Nanobody design against FhuF

The target is the siderophore-iron reductase FhuF from Bacillaceae.

Target sequence: MSRVSLTAEETEMLRSFRFLTERPEECELISASQLINGVGMEAFIQKYSGKIGSEDKKVLSSLLLKRYAFAAVISLFSFSVFNKRLNVSPDNVFLADGEKNGLWMPGFYFQDQDASEVIDRESEREEVAKEVFRDHVFPLIETAKKAGNISDLITWENVAIYLFWVYEVLIHQEELGHARERMEEDFRWLLKESNAALFGPYQKNPLGRFHSEKQFVAEQDSVLRVRKTCCFSYKLRGGEALRCSTCPQTCNVKQRKGVR

Starting nanobody: QVQLQESGGGLVQAGGSLRLSCAGSGRTDSIEIMAWFRQAPGKEREFVSSINTLDGSVVYRDSVKGRFTIARDNAANAVYLQMNSLKPEDTAVYYCAARDMLDYTIYWGQGTQVTVSS

Predicted complex (target, then binder):
Amino acid sequence: MSRVSLTAEETEMLRSFRFLTERPEECELISASQLINGVGMEAFIQKYSGKIGSEDKKVLSSLLLKRYAFAAVISLFSFSVFNKRLNVSPDNVFLADGEKNGLWMPGFYFQDQDASEVIDRESEREEVAKEVFRDHVFPLIETAKKAGNISDLITWENVAIYLFWVYEVLIHQEELGHARERMEEDFRWLLKESNAALFGPYQKNPLGRFHSEKQFVAEQDSVLRVRKTCCFSYKLRGGEALRCSTCPQTCNVKQRKGVR
Amino acid sequence: QVQLQESGGGLVQAGGSLRLSCAGSGRTDSIEIMAWFRQAPGKEREFVSSINTLDGSVVYRDSVKGRFTIARDNAANAVYLQMNSLKPEDTAVYYCAARDMLDYTIYWGQGTQVTVSS
Repeated sequence: MSRVSLTAEETEMLRSFRFLTERPEECELISASQLINGVGMEAFIQKYSGKIGSEDKKVLSSLLLKRYAFAAVISLFSFSVFNKRLNVSPDNVFLADGEKNGLWMPGFYFQDQDASEVIDRESEREEVAKEVFRDHVFPLIETAKKAGNISDLITWENVAIYLFWVYEVLIHQEELGHARERMEEDFRWLLKESNAALFGPYQKNPLGRFHSEKQFVAEQDSVLRVRKTCCFSYKLRGGEALRCSTCPQTCNVKQRKGVR
Repeated sequence: QVQLQESGGGLVQAGGSLRLSCAGSGRTDSIEIMAWFRQAPGKEREFVSSINTLDGSVVYRDSVKGRFTIARDNAANAVYLQMNSLKPEDTAVYYCAARDMLDYTIYWGQGTQVTVSS
């Protein structure tokens, strides 16, 4: 038997991704199983439009995927950094309603928070990718696409941006040095075109198509990866304080009142 | 958590240039957006420019486009605003801002004065 608990340190690291260690007492939990159901996704969008900050279903679906990307982050981070597998099944994952600075910021509650230790990394890595993407994120993207009339290019890029952040930026934190080589290996593997089927019925890896070569941008004196699609964040109430800088549309932004 | 410190403001003649700097300290790894805002006396604070730290894209207020350039130095953990062809209407206190991608906390600097004389 390979069941193991996350340590206090591991749990604290996951909290930064809005992982909840306790069942919240006074907020509604939204099952991931409901969201991968088309009727359930429609009901969610109708019920939560005010909290998310828009009445536009396309905007709501896009934002949901930006927030939901961290369910994948939690699971993949645990696999790469802790060498532990969380139960990422849709029937084990719940969104806990939450708000920060007027923006909808759900927490993630895993009902069973026990993990399993990874023994055979090659075979288990393939299983984790299927569980996270093909069996969870992909079905959710499919229902969000239908409910929001939004392309899967937009939804996948909303997920990809945060995965790239974990494996290309966060990886350099001092406390992750012990796992850095493993994180690099896992990320390179995850992006292989031969792994496209682990994400859904794809011939081309949906993450790989957004992993363009970084380009030197002279105006920014930086080597960067440019986003290909609009995330629609500029249409959010509250989002007007700081805009999504990758949106192709020019923004007329009213600042939030007051400076702290 | 995150502290922002601006520098580089001052007095300049119309048509001149200034370069503002904003140094970030603390836990900056989750800062997705860094931005410049400005506030003239008696007016509301307004957006000037932003840069996305994950993909490097930039946004400019229309009135500064082509004159101002935002840049980031990852090694120095800093963001810059190069201001060229300055006009008296650019006179304001300029604020650096940063937004955390995980909880959307917004951090502000104390501001640096820019004065453009005619």

All structures and effects on binding described here are inferred by computation, not observed in experiments.

Trial 1 makes L102Q in CDR3, where leucine lies against target S16, F17, F70 and W165 and its backbone hydrogen-bonds to R18. The variant ranks lower than the starting design, which remains the reference. It cannot be placed reliably on the target; possibly a polar amide suits this aromatic patch poorly.

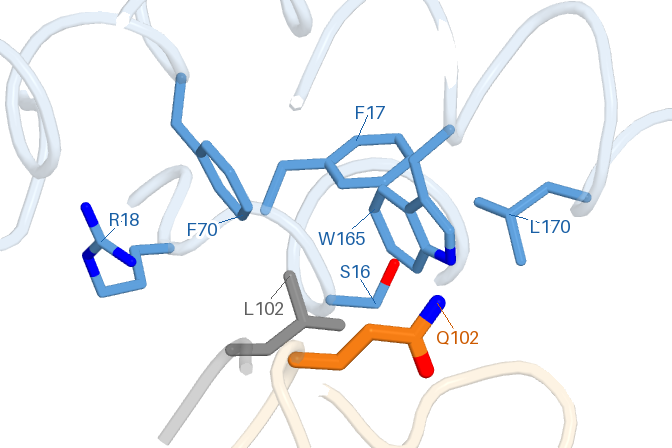
L102Q near target S16, F17, F70 and W165, with the old side chain gray, the new one orange and target residues blue. Only one of the repeated predictions is pictured each time, with dashes for its possible hydrogen bonds; the text goes by what most predictions agree on, which may be fewer bonds.

Trial 2, D55E, lengthens a CDR2 aspartate that touches target V226 and T246. Predicted affinity is about level, and the mutation is set aside. Glutamate forms a salt bridge with target K66 and reaches I161 and R227, but the binder shifts and loses hydrogen bonds to target S245, which may cancel the benefit.

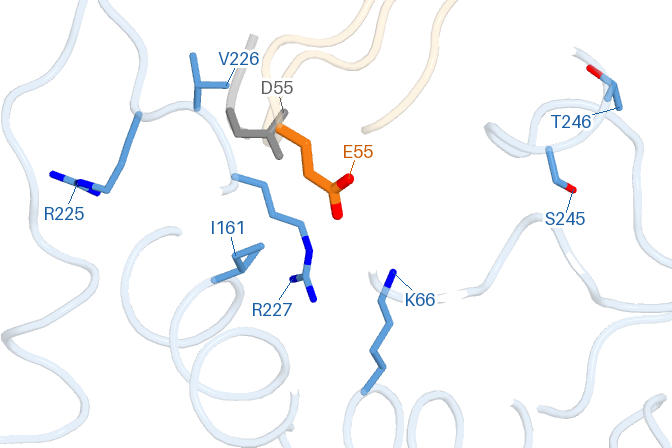
D55E near target K66, I161, V226 and R227.

In trial 3, R27G removes a CDR1 arginine that hydrogen-bonds to target Q173 and pairs with E175. The ranking hardly moves, so the reference stands. Glycine makes no stable contact, suggesting that these polar links are dispensable or offset by contacts gained as the binder resettles.

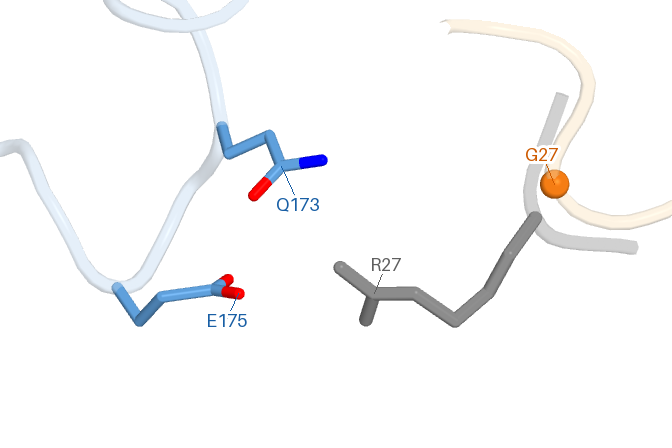
R27G near target Q173 and E175.

Trial 4 tests S30Y at a CDR1 serine resting on target W165. Computed binding is essentially unchanged, and serine stays. Tyrosine adds contact with target L170 and a hydrogen bond to Q173, but binder D29 loses its own hold on that glutamine, so the result looks like a trade.

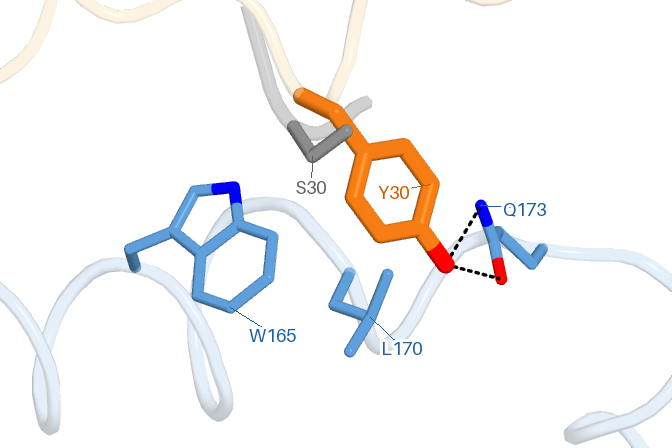
S30Y near target W165, L170 and Q173.

Trial 5 is D55T+G56Y. The aspartate touches target V226 and T246, and the glycine backbone bonds to target Q220. The pair is computed to be roughly neutral and is not kept. Tyrosine finds target L224, perhaps making up for a threonine that only grazes the surface and for hydrogen bonds lost by binder S57.

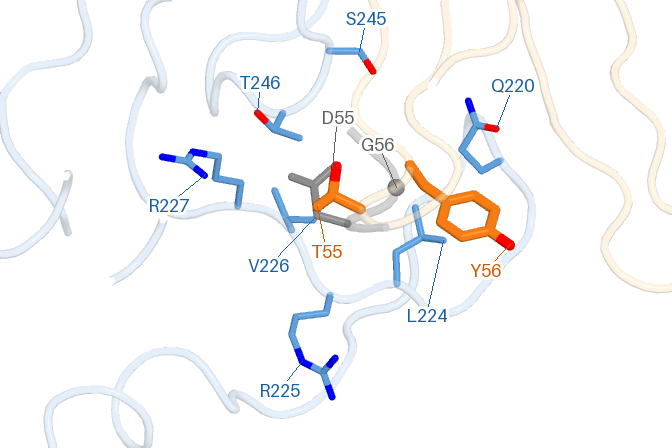
D55T+G56Y near target Q220, L224, V226 and R227.

Trial 6, A35W+L102K, changes a CDR1 alanine that just brushes target L242 and the leucine beside target F70 and W165. The result is a predicted loss, with no dependable model of the complex. A charge among aromatic rings or crowding by tryptophan could each be responsible.

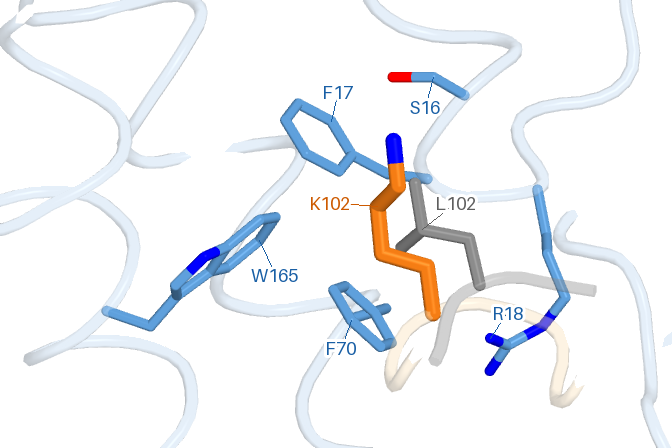
L102K near target F17, F70 and W165.

Trial 7 makes Y104G in CDR3. The tyrosine lies on target R67, L103 and M105, hydrogen-bonding to R67 and, through its backbone, to N101. Predicted affinity rises sharply, and this becomes the reference. Glycine itself scarcely meets the target, but the binder shifts: its E32 now pairs with target K66 and rests on Y162, while its F47 reaches target R243. The large ring may have held the nanobody away from a better overall fit, despite its own contacts.

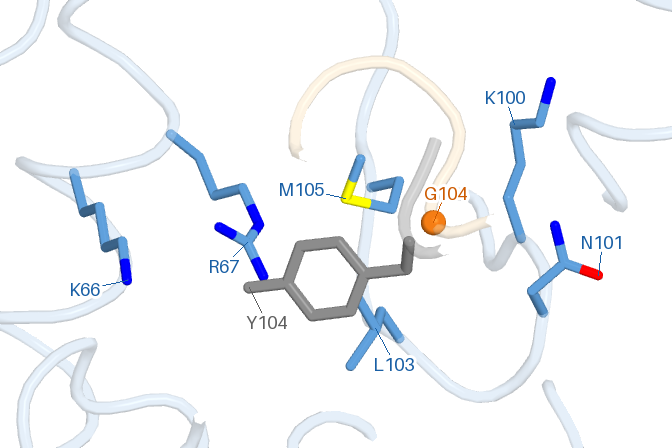
Y104G near target R67, N101, L103 and M105.

Trial 8 combines D29A+I33Y in CDR1. The aspartate hydrogen-bonds to target Q173 and, by its backbone, to W165; the isoleucine has no lasting contact in this reference. The pair ranks higher and is carried forward. Alanine keeps the backbone bond, while tyrosine hydrogen-bonds to target K66 and covers E240, A241 and L242. Filling unused space with a ring and a polar tip is a plausible cause, though neither mutation is tested alone.

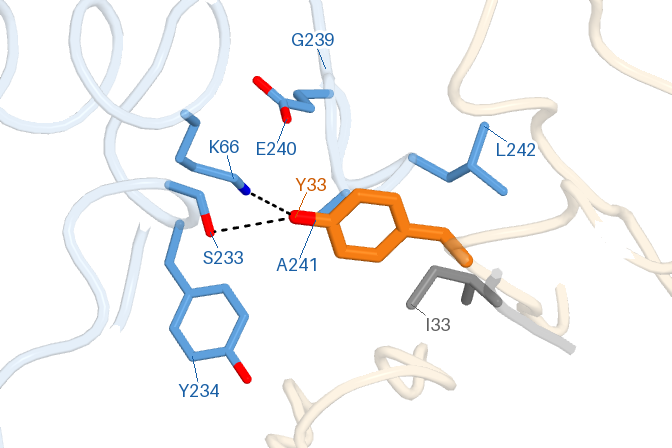
I33Y near target K66, E240, A241 and L242.

In trial 9, L102T shortens the leucine, now touching target S16, F70 and W165 with a backbone bond to R18. Computed binding goes down. Threonine retains only target S16, so lost aromatic packing and the missing bond probably account for the drop.

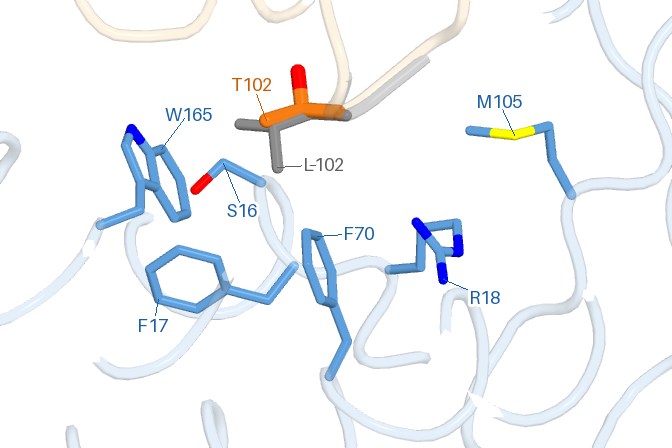
L102T near target S16, R18, F70 and W165.

Trial 10, L54S+L102F, replaces that same leucine and a CDR2 leucine lying on target Y162 and W165. It ranks far lower, and no trustworthy binding geometry emerges. Serine may leave the target's rings uncovered, or phenylalanine may be too bulky; the two effects cannot be separated.

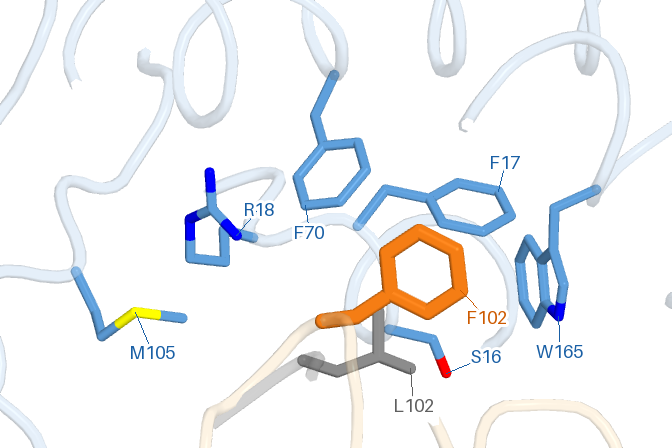
L102F near target F17, F70, M105 and W165.

Trial 11 is D55W+I106V. The aspartate now forms a salt bridge with target R227, and the CDR3 isoleucine touches target L242. The change is computed to be unfavorable. Tryptophan lies against target I161 and R227 without pairing charges, and valine no longer holds target L242. Either loss could matter.

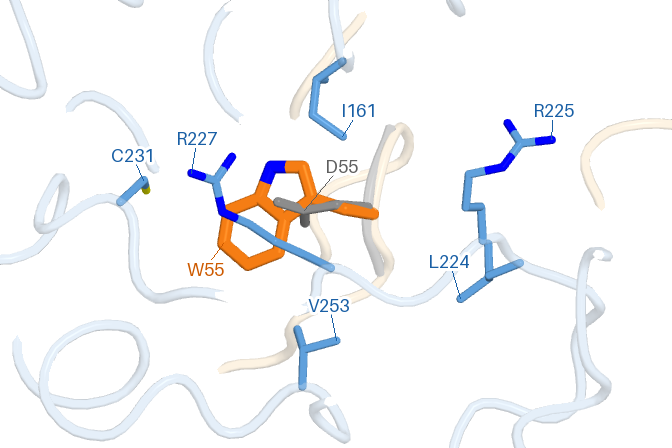
D55W near target I161 and R227.

Trial 12 makes S30W+M101I+L102T. Serine only skims target W165, methionine sits on F70, Y162 and W165, and leucine contacts S16, R18, F70 and W165. This is a predicted gain, and all three mutations enter the reference. Tryptophan spreads over target S16, F17, W165 and L170, isoleucine keeps methionine's partners, and threonine hydrogen-bonds to the backbone of target S16 while keeping the bond to R18. Since L102T alone ranks lower, the gain presumably depends on its companions, perhaps because tryptophan covers part of the patch that leucine vacates.

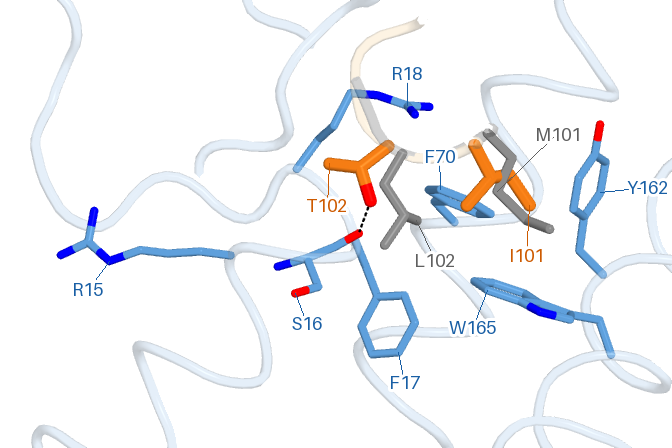
M101I+L102T near target S16, R18, F70, Y162 and W165.

Trial 13 tests Y33I+V58T+I101A. On the target, the tyrosine covers E240, A241 and L242, the valine touches Q220, and the isoleucine meets F70, Y162 and W165. Predicted affinity falls. Binder I33 keeps only target L242, binder A101 keeps only target W165, and threonine hardly reaches its partner. Reduced packing is the likely cause, but no single site can be blamed.

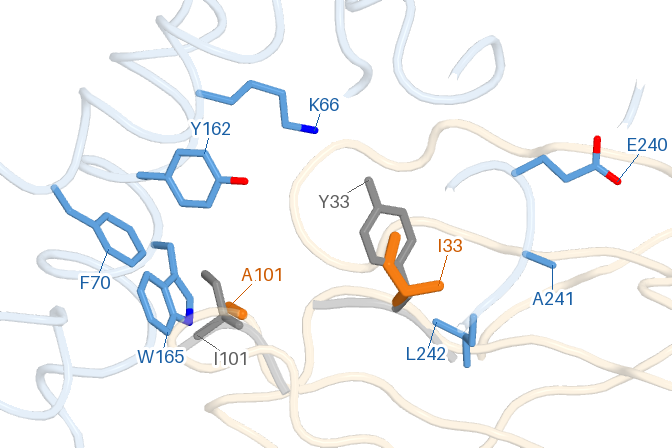
Y33I+I101A near target F70, Y162, W165 and L242.

Trial 14, W30Y+Y33I+D55T, alters the tryptophan on the target's F17 and W165 patch, the tyrosine along target E240 to L242, and the aspartate paired with target R227. The variant ranks below the reference. The new residues give up contact with target F17, E240 and A241 and the salt bridge to R227, and binder E32 parts from target K66. Together these losses probably outweigh the contacts gained elsewhere.

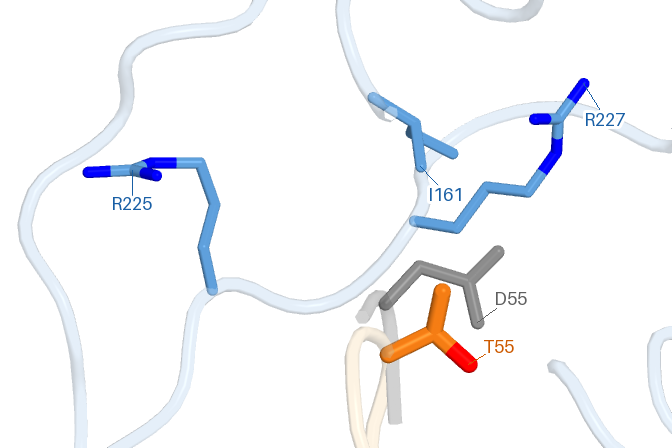
D55T near target I161, R225 and R227.

Trial 15 makes G56Q+D103Y. The glycine backbone bonds to target Q220, while the CDR3 aspartate touches target K100 and has a backbone bond to N101. Computed binding goes up, and both mutations are kept. Glutamine lies along target L224 and V226, and tyrosine adds target R18 to the aspartate's contacts. Both appear to extend the interface, and either may supply the gain.

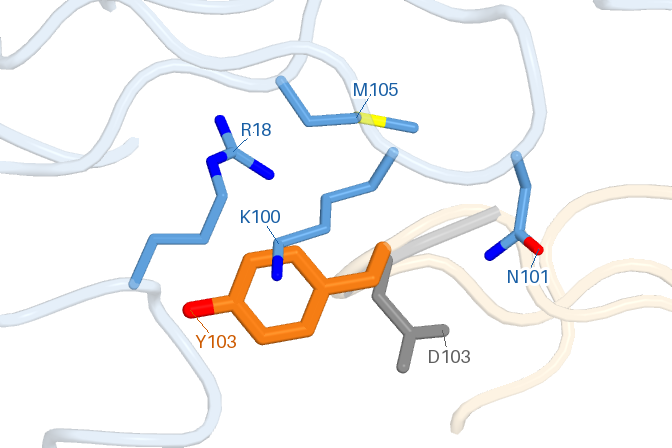
D103Y near target R18, K100 and N101.

Trial 16 is I101Y+T102L+Y103W. On the target, isoleucine rests on F70, Y162 and W165, threonine bonds to S16 and R18, and tyrosine contacts R18, K100 and N101. A large predicted loss follows. With no reliable placement, contacts cannot explain it, though three larger neighbors may overcrowd CDR3.

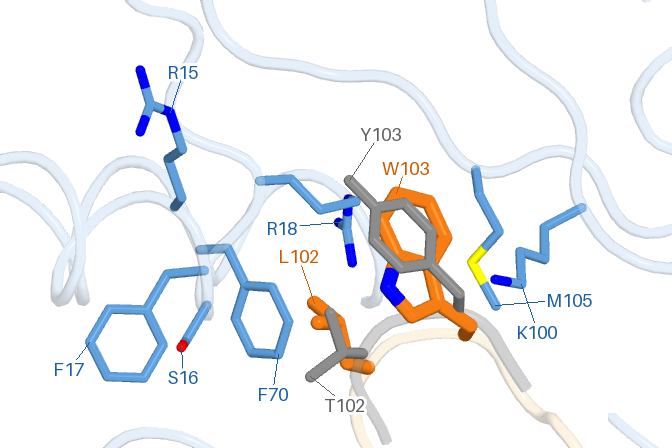
T102L+Y103W near target S16, R18, F70 and K100.

The best design overall comes from trial 15. It carries D29A+S30W+I33Y+G56Q+M101I+L102T+D103Y+Y104G, ranks far higher than the start and has a confidently predicted interface.

Final nanobody: QVQLQESGGGLVQAGGSLRLSCAGSGRTAWIEYMAWFRQAPGKEREFVSSINTLDQSVVYRDSVKGRFTIARDNAANAVYLQMNSLKPEDTAVYYCAARDITYGTIYWGQGTQVTVSS

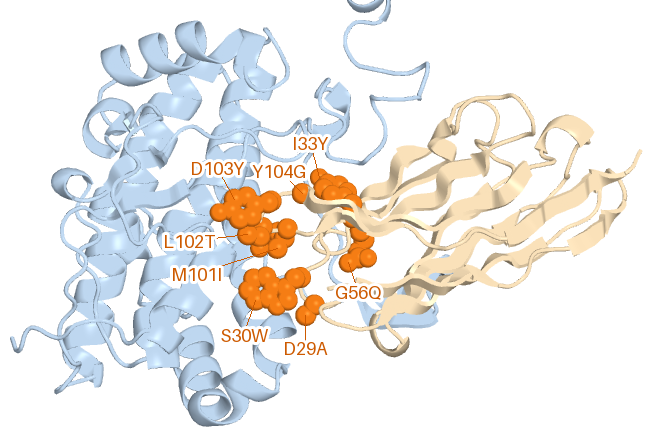
The final complex, with the target pale blue, the binder pale orange and side chains that differ from the start as orange spheres.

The predictions favor a binder that covers the target's aromatic patch of F17, F70, Y162 and W165 with hydrophobic side chains, here binder W30, L54 and I101. At binder position 102, leucine ranks above glutamine and threonine as single changes; threonine is favored only in the combination with W30 and I101. A second patch, target E240 to R243, is held by binder Y33, F37, F47, R99 and I106, and both combinations that shrink Y33 rank lower.

Around these patches, the favored design places acidic binder E32 and D55 against target K66 and R227, and extends its reach with binder Q56 and Y103. Glycine in place of tyrosine at binder position 104 gives the clearest predicted gain from a single mutation. The predictions argue against long polar or charged residues at 102, trimming the hydrophobic contacts, giving up the salt bridges once formed, and enlarging 101 to 103 together, although most of these warnings rest on combined mutations.